Client: The target is a DUF835 domain-containing protein.

Target sequence: MELLEGACYLVEEPKPQLSFRVYRELVRQGIPGMCITRVYPDLAREKFGLEDGRVLWLADTPADDVLRPTAIVNLSKAIEVFLEEHPQGGVVLLDGLEYLILRNGYDVVLQFIEHLSDLVVRGRGIVLIPLSPATLDRKEVARVERDLELADTDAWRAELDAREWSRRLGG

Starting minibinder: SFKARLMASARIAIKALRDFLDPGVGAQLRGILRDLRRVRREWMRARDAGDTAARARLEAEFEVVKGKLFDVIERNS

Predicted structure:
């Protein structure tokens, strides 16, 4: 699976299943990972098979592994610090863009995406951002797409399916 | 393939953004990268729609954007 270092990928899908599959595959290859998700971390690890990597929870609970969804600056900083800690490459999964829009408004999240894209392009990391396009109108989706790399979801799915088939045959 | 050639140019643009520190050069490279992202996105959609004319037009547009990328790098290296 050919991914561009320094890219933020927009993964347009109804549910973030492909995004978690790609993230898990990269972490299984030994790439440092940070998953930021609405799903409670213990459940996210079980549901998506996330044995390694950090999992941060988008929630209002004050704790070390929690990011408040309204604290956009802290979210940007957490991603920046993680990528700086792994200058040879790291993968971030940002699950919950629709929730961030609900909590902050579309324009704030659009500015966050633009800033994140500028931040990520300076290094060797990859950010995966699932989005259900049905949650936004066409013009809103188009503006989000402008600063991101649109994922080739059919090609990604085919590659992951082939890797899983190989594991079943040869283990 | 076309996707592979476009990805190679995108890698060059991203590396150049790290290497060239002048803000004006950075702005030009970010504009080029934005154009490469758009061409790739529209090409994938044309591929999926079976739109051969649009694919050919976008492949030609890629060559123009690639030329601009190389011009920016050459002028500033």
């Amino acid at each position: 699976m050919e991914l561009l270092e320094g890219a933020c990928y927009l993964v347009e899908e109804p549910k973030p299943q492909l995004s978690f599959r790609v993230y898990r595959e990269l972490v299984r290859q030994g790439i440092p990972g940070m998953c930021i998700t609405r799903v409670y971390p213990d459940l996210a690890r079980e549901k998506f098979g996330l044995e390694d990597g950090r999992v941060l929870w988008l929630a209002d609970t004050p704790a070390d592994d929690v990011l408040r969804p309204t604290a956009i600056v802290n979210l940007s900083k957490a991603i920046e610090v993680f990528l700086e800690e792994h200058p040879q490459g790291g993968v971030v999964l940002l699950d919950g863009l629709e929730y961030l829009i609900l909590r902050n408004g579309y324009d704030v999240v659009l500015q966050f995406i633009e800033h994140l894209s500028d931040l990520v392009v300076r290094g060797r990391g990859i950010v995966l951002i699932p989005l259900s396009p049905a949650t936004l109108d066409r013009k809103e989706v188009a503006r989000v797409e402008r600063d991101l790399e649109l994922a080739d979801t059919d090609a990604w799915r085919a590659e992951l399916d082939a890797r899983e088939w190989s594991r079943r045959l040869g283990g | 393939s076309f996707k592979a050639r476009l990805m190679a140019s995108a890698r060059i643009a991203i590396k150049a953004l790290r290497d060239f520190l002048d803000p004006g050069v950075g702005a030009q490279l970010r504009g080029i990268l934005r154009d490469l992202r758009r061409v790739r996105r529209e090409w994938m959609r044309a591929r999926d729609a079976g739109d051969t004319a649009a694919r050919a037009r976008l492949e030609a547009e890629f060559e123009v954007v690639k030329g601009k990328l190389f011009d920016v790098i050459e002028r500033n290296s």

Consultant: All structures and binding effects here are model predictions, so experiments might show something different.

Client: The first round is R11F. Binder Arg11 forms a salt bridge with target Glu2 and rests against Leu4. Give me a call: keep, cut, or indifferent?

Consultant: Cut; predicted binding worsens greatly, and no reliable bound arrangement emerges. Phenylalanine cannot pair with Glu2, which probably matters here.

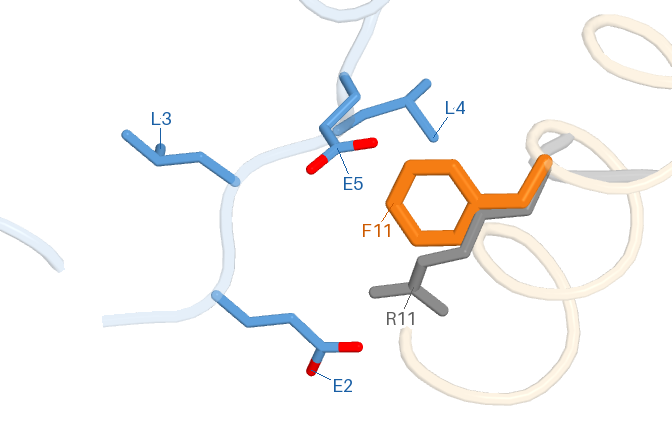
R11F overlaid on the earlier design's pose near target Glu2 and Leu4, with the old side chain gray, the new one orange and target residues blue. Each close-up shows one of several predicted models, with close polar atoms joined by dashes; the text counts only contacts that most of the models share.

Client: In L17K+R34K, binder Leu17 starts against target Val121, while binder Arg34 touches Arg146 and pairs with Asp147. Would these mutations be worth keeping?

Consultant: No, predicted binding declines sharply, leaving no trustworthy complex. A charge beside nonpolar Val121 may be costly, or lysine may reach Asp147 poorly; the two effects cannot be separated.

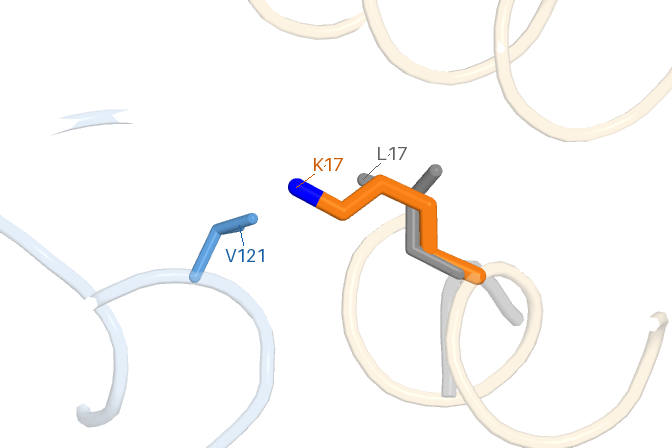
L17K overlaid on the earlier pose, beside target Val121.

Client: Next is M7R+R40N. Binder Met7 touches target Leu4; binder Arg40 pairs with Glu149 and hydrogen-bonds to the Leu150 backbone. Is this variant predicted to bind less well than the reference, our best design so far?

Consultant: No, comparable binding is predicted, and the start remains the reference. Arg7 keeps the Leu4 contact and adds a salt bridge to target Glu2, while Asn40 only grazes Glu149 and Leu150. A gain may offset a loss, or both may be minor.

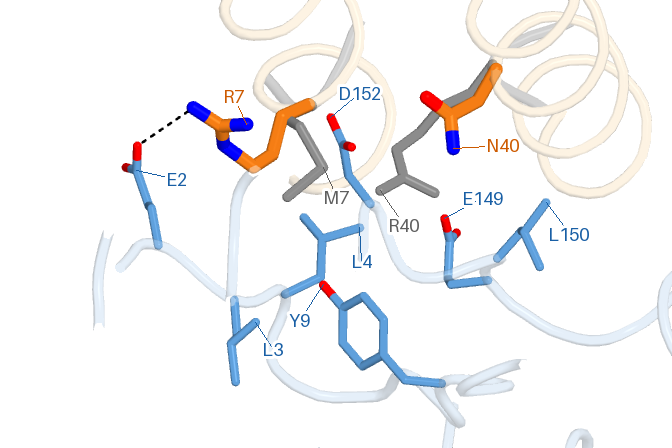
M7R+R40N with target Glu2, Leu4, Glu149 and Leu150.

Client: R18K+M44Q changes binder Arg18, against target Arg122 and near Arg124, and binder Met44, against Leu150 and Asp152. Is it a gain or a loss, in your view?

Consultant: Seemingly a large loss in predicted binding, with no dependable placement. Glutamine may be too polar for Leu150, and lysine lacks arginine's broad, flat tip. Either could be responsible.

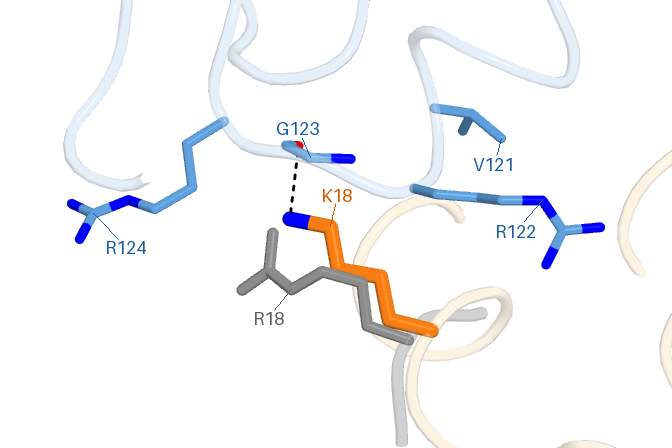
R18K beside target Val121, Arg122, Gly123 and Arg124.

Client: R47K alters binder Arg47, which makes a salt bridge with target Asp152. Pick the word for its predicted binding: stronger or weaker?

Consultant: Weaker, as modelled. Lys47 keeps the charge but holds no lasting contact with the target, so arginine's longer reach is probably what secures Asp152.

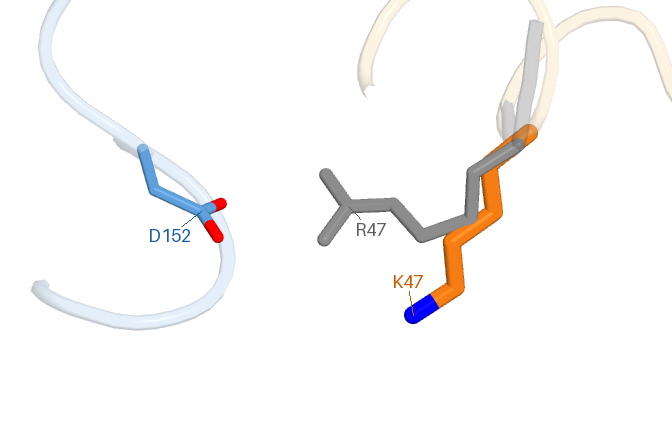
R47K with target Asp152.

Client: M7K+R40N again replaces binder Met7, on target Leu4, and binder Arg40, on Glu149 and Leu150. Is it expected to bind weaker than the reference, or stronger?

Consultant: Probably neither; the predictions are roughly equal, so it is not adopted. Lys7 touches Leu4 and hydrogen-bonds to the target's Glu2 backbone, while Asn40 retains the bond to the Leu150 backbone. Lysine's carbon chain apparently stands in for methionine, and the salt bridge from position 40 looks dispensable.

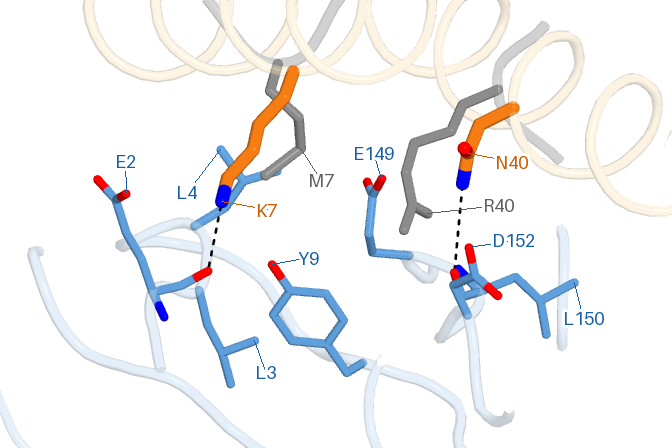
M7K+R40N with target Glu2, Leu4, Glu149 and Leu150.

Client: M44R+R45V replaces binder Met44, lying on target Leu150 and Asp152, and binder Arg45, paired with Glu12 and Glu145. Keep, cut, or indifferent?

Consultant: Cut; computed binding is far worse, and the binder's position becomes uncertain. Putting a charge against Leu150 and removing the glutamates' partner are both plausible causes.

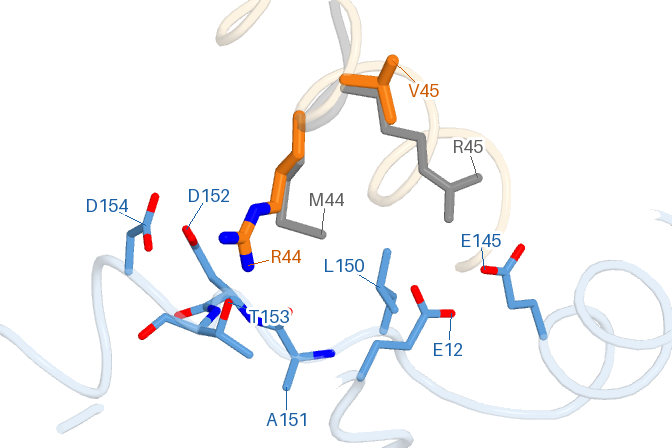
M44R+R45V overlaid on the earlier pose, near target Glu12, Glu145, Leu150 and Asp152.

Client: If M44Y alone were adopted, changing that same contact with target Leu150 and Asp152, would it be worth keeping?

Consultant: No, predicted binding falls steeply, without a convincing complex. This isolates binder position 44 as sensitive. Flexible methionine presumably fits where a bulky, rigid ring cannot.

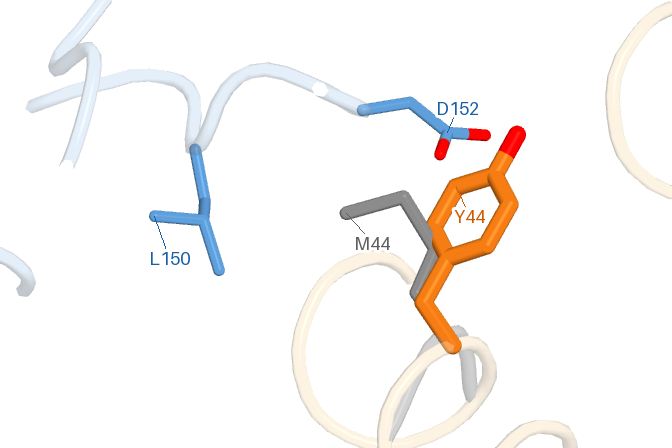
M44Y overlaid on the earlier pose, beside target Leu150 and Asp152.

Client: L6Y changes Leu6, in the binder's first helix, which has no stable target contact. Would one anticipate it binding less well than the reference?

Consultant: No; far better binding is predicted, and this variant becomes the reference. Tyr6 lies against target Glu149 and hydrogen-bonds to it, probably because its ring carries a hydroxyl across a gap leucine cannot span. Binder Met7 also gains contact with target Leu3. The improvement comes despite binder Lys3, Arg11 and Arg45 losing their links to Asp152, Leu4 and Glu12, respectively.

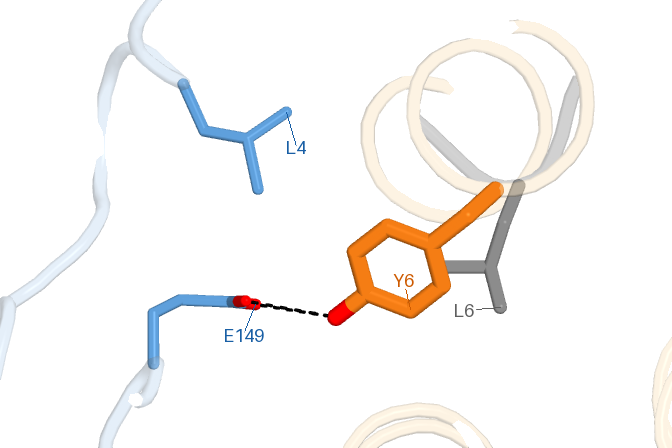
L6Y with target Leu4 and Glu149.

Client: L21R falls in a binder loop, where Leu21 makes no sustained contact with the target. Do you see a gain or a loss?

Consultant: Seemingly a gain in predicted binding, so it joins L6Y in the reference. Arg21 does not engage the target either, so contacts don't explain the result. A charged residue may simply suit this loop better than a greasy one.

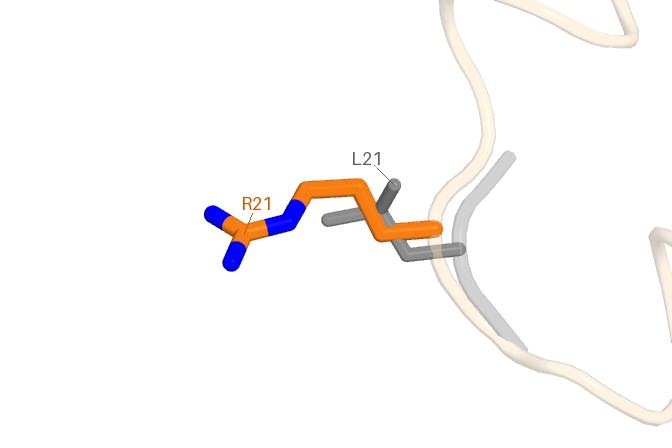
L21R, with no target residue close enough to be drawn.

Client: R37N is in the second helix. Binder Arg37 hydrogen-bonds to the target's Asp147 backbone, touches Leu148 and pairs with Glu149. Which word fits: stronger or weaker?

Consultant: Weaker, by a wide predicted margin, and no credible binding mode appears. Short, neutral asparagine probably cannot reach the backbone, and it cannot form the salt bridge.

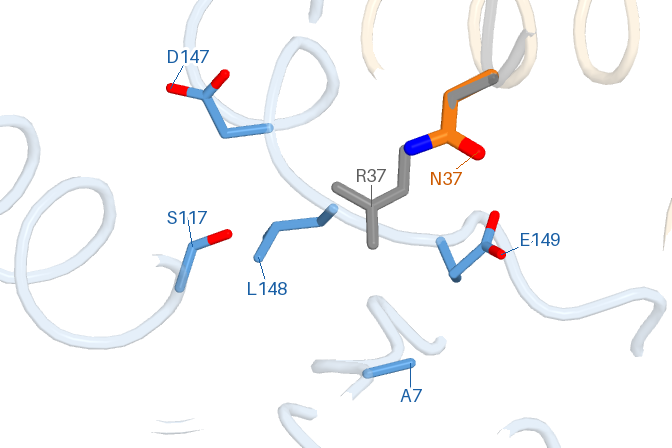
R37N overlaid on the earlier pose, near target Asp147, Leu148 and Glu149.

Client: For R40W+R41S, binder Arg40 currently bonds to the target's Leu150 backbone. Binder Arg41 touches Leu150 and holds Glu145 by both backbone and side chain. Is this expected to bind weaker or stronger?

Consultant: Much weaker, the prediction says. Trp40 merely brushes the target, and Ser41 touches Leu150 but loses Glu145. Since the R40N pairs are tolerated, I suspect the loss of Arg41, though tryptophan's bulk could also be responsible.

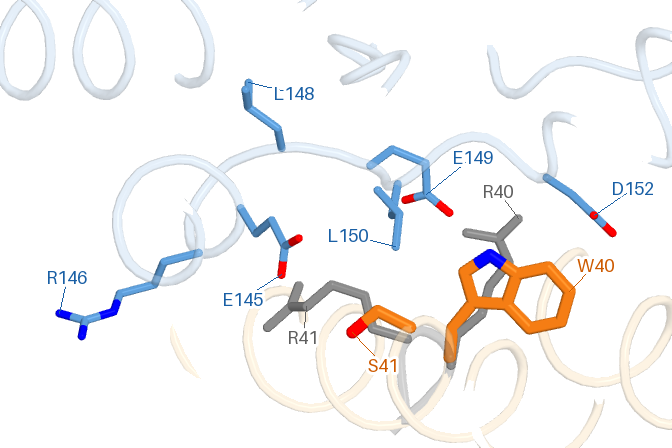
R40W+R41S with target Glu145, Glu149, Leu150 and Asp152.

Client: Y6W replaces binder Tyr6, which leans on target Glu149 and hydrogen-bonds to it. Your call: keep, cut, or indifferent?

Consultant: Cut; modelled binding worsens. Trp6 contacts target Leu4 and Glu149 but lacks the hydrogen bond, and binder Met7 and Ile14 lose touch with Leu3 and Gly6. New polar contacts elsewhere do not compensate. Tyrosine's hydroxyl and size seem to matter beyond simply having a ring.

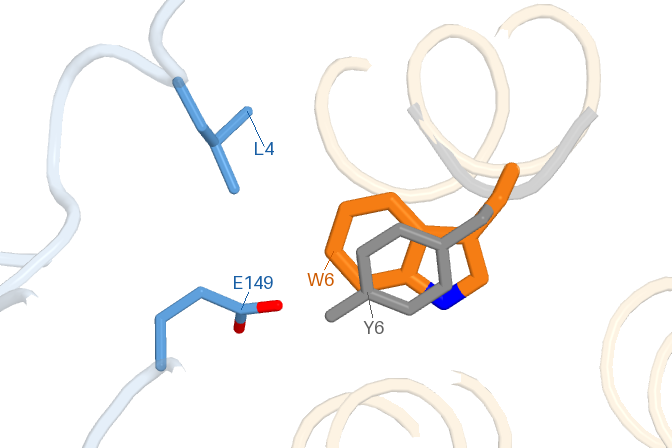
Y6W with target Leu4 and Glu149.

Client: L17V+R45E changes binder Leu17, against target Val121, and binder Arg45, paired with Glu145. Would it be worth keeping?

Consultant: Not especially; predicted binding barely changes, and the reference stands. Val17 still meets Val121, while Glu45 has no persistent target contact. A smaller nonpolar residue apparently suffices at 17, and the Arg45 salt bridge seems optional, perhaps because binder Arg41 also pairs with Glu145.

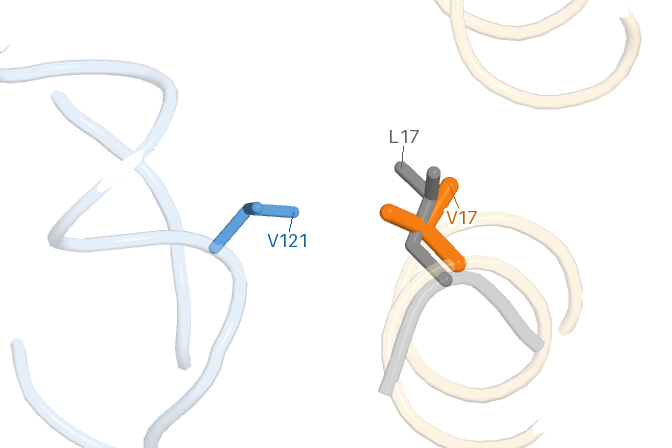
L17V beside target Val121.

Client: G26L+F70L changes Gly26 in the binder's second helix and Phe70 in its third, neither in regular contact with the target. Is poorer binding expected?

Consultant: No; better binding is expected, and both mutations enter the reference. Neither leucine settles against the target, so contacts offer no explanation. Replacing glycine may steady the helix, or the binder's own packing may improve, but neither mutation can be credited alone.

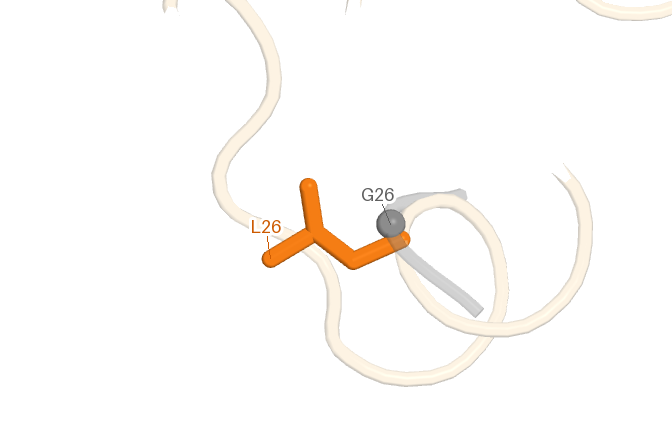
G26L, with no target residue near enough to show.

Client: R21K swaps binder Arg21, the loop residue with no firm target contact. Is that a gain or a loss?

Consultant: Seemingly neither; the prediction is a wash, so Arg21 stays. Lys21 also lacks a steady partner on the target, suggesting that either positive side chain serves this loop.

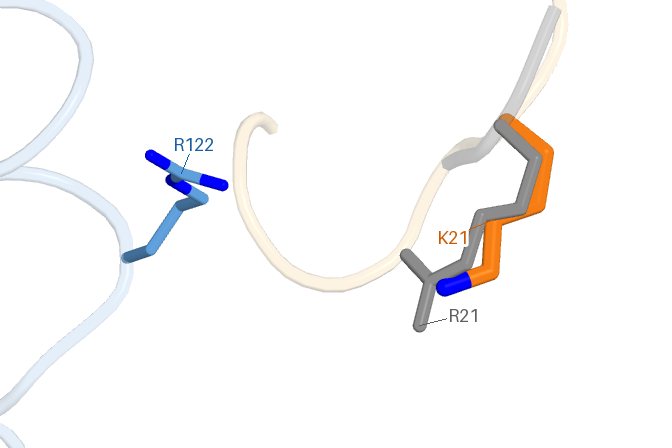
R21K with target Arg122.

Client: Take R18K by itself. In the reference, binder Arg18 rests on target Arg122 and hydrogen-bonds to the backbones of Val121 and Gly123. Pick the word: stronger or weaker?

Consultant: Far weaker, as computed, so Arg18 stays. The binder adopts a different pose, with Lys18 touching target Glu2, bonding to the Leu4 backbone and pairing with Glu5. Arginine's branched tip probably anchors the original pose in a way lysine cannot. That could also account for R18K+M44Q, leaving glutamine's effect unknown.

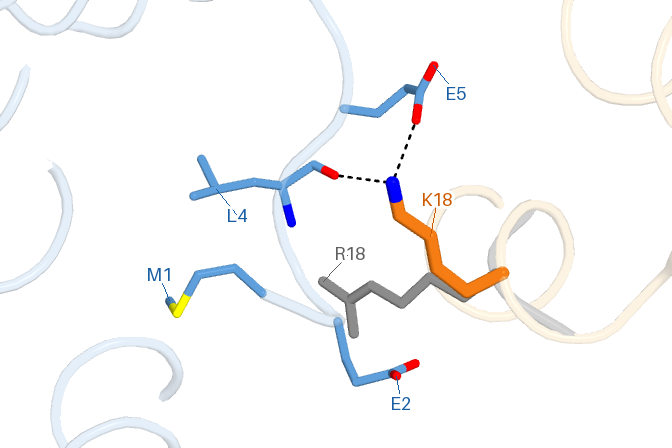
R18K with the old binder overlaid on the new pose, near target Glu2, Leu4 and Glu5.

Client: Which design ranks best overall?

Consultant: The one carrying L6Y+L21R+G26L+F70L. It is predicted to bind far better than the start, with a confidently modelled interface.

Its sequence: SFKARYMASARIAIKALRDFRDPGVLAQLRGILRDLRRVRREWMRARDAGDTAARARLEAEFEVVKGKLLDVIERNS

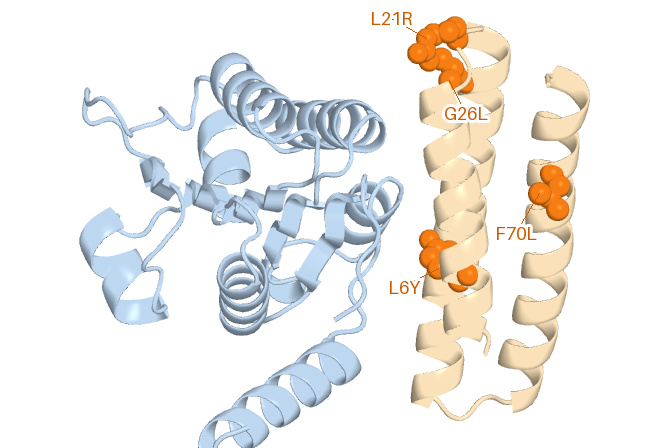
The whole final complex, with the target pale blue, the binder pale orange and side chains that differ from the start as orange spheres.

Client: What does this target want from a binder?

Consultant: The predictions favor a first helix that lays binder Met7, Ala10, Ile14 and Leu17 across target Leu4 and Val121, supported by specific polar contacts: Tyr6 to target Glu149, Arg11 to Glu2, and Arg18 to the backbone around Arg122.

On the second helix, they favor arginines facing the target's acidic residues, especially Arg37 at Asp147 and Glu149, Arg47 at Asp152, and probably Arg41 at Glu145, with flexible Met44 against Leu150. Binder positions 7, 17, 40 and 45 accept some substitutions, judging from paired mutations. Away from the contacts, a positive residue at 21 and leucines together at 26 and 70 are favored.

They argue against aromatic replacements at 11 and 44, tryptophan at 6, shortening Arg37, and treating lysine as equivalent to arginine at 18 or 47, where reach and hydrogen-bond geometry appear to matter beyond charge.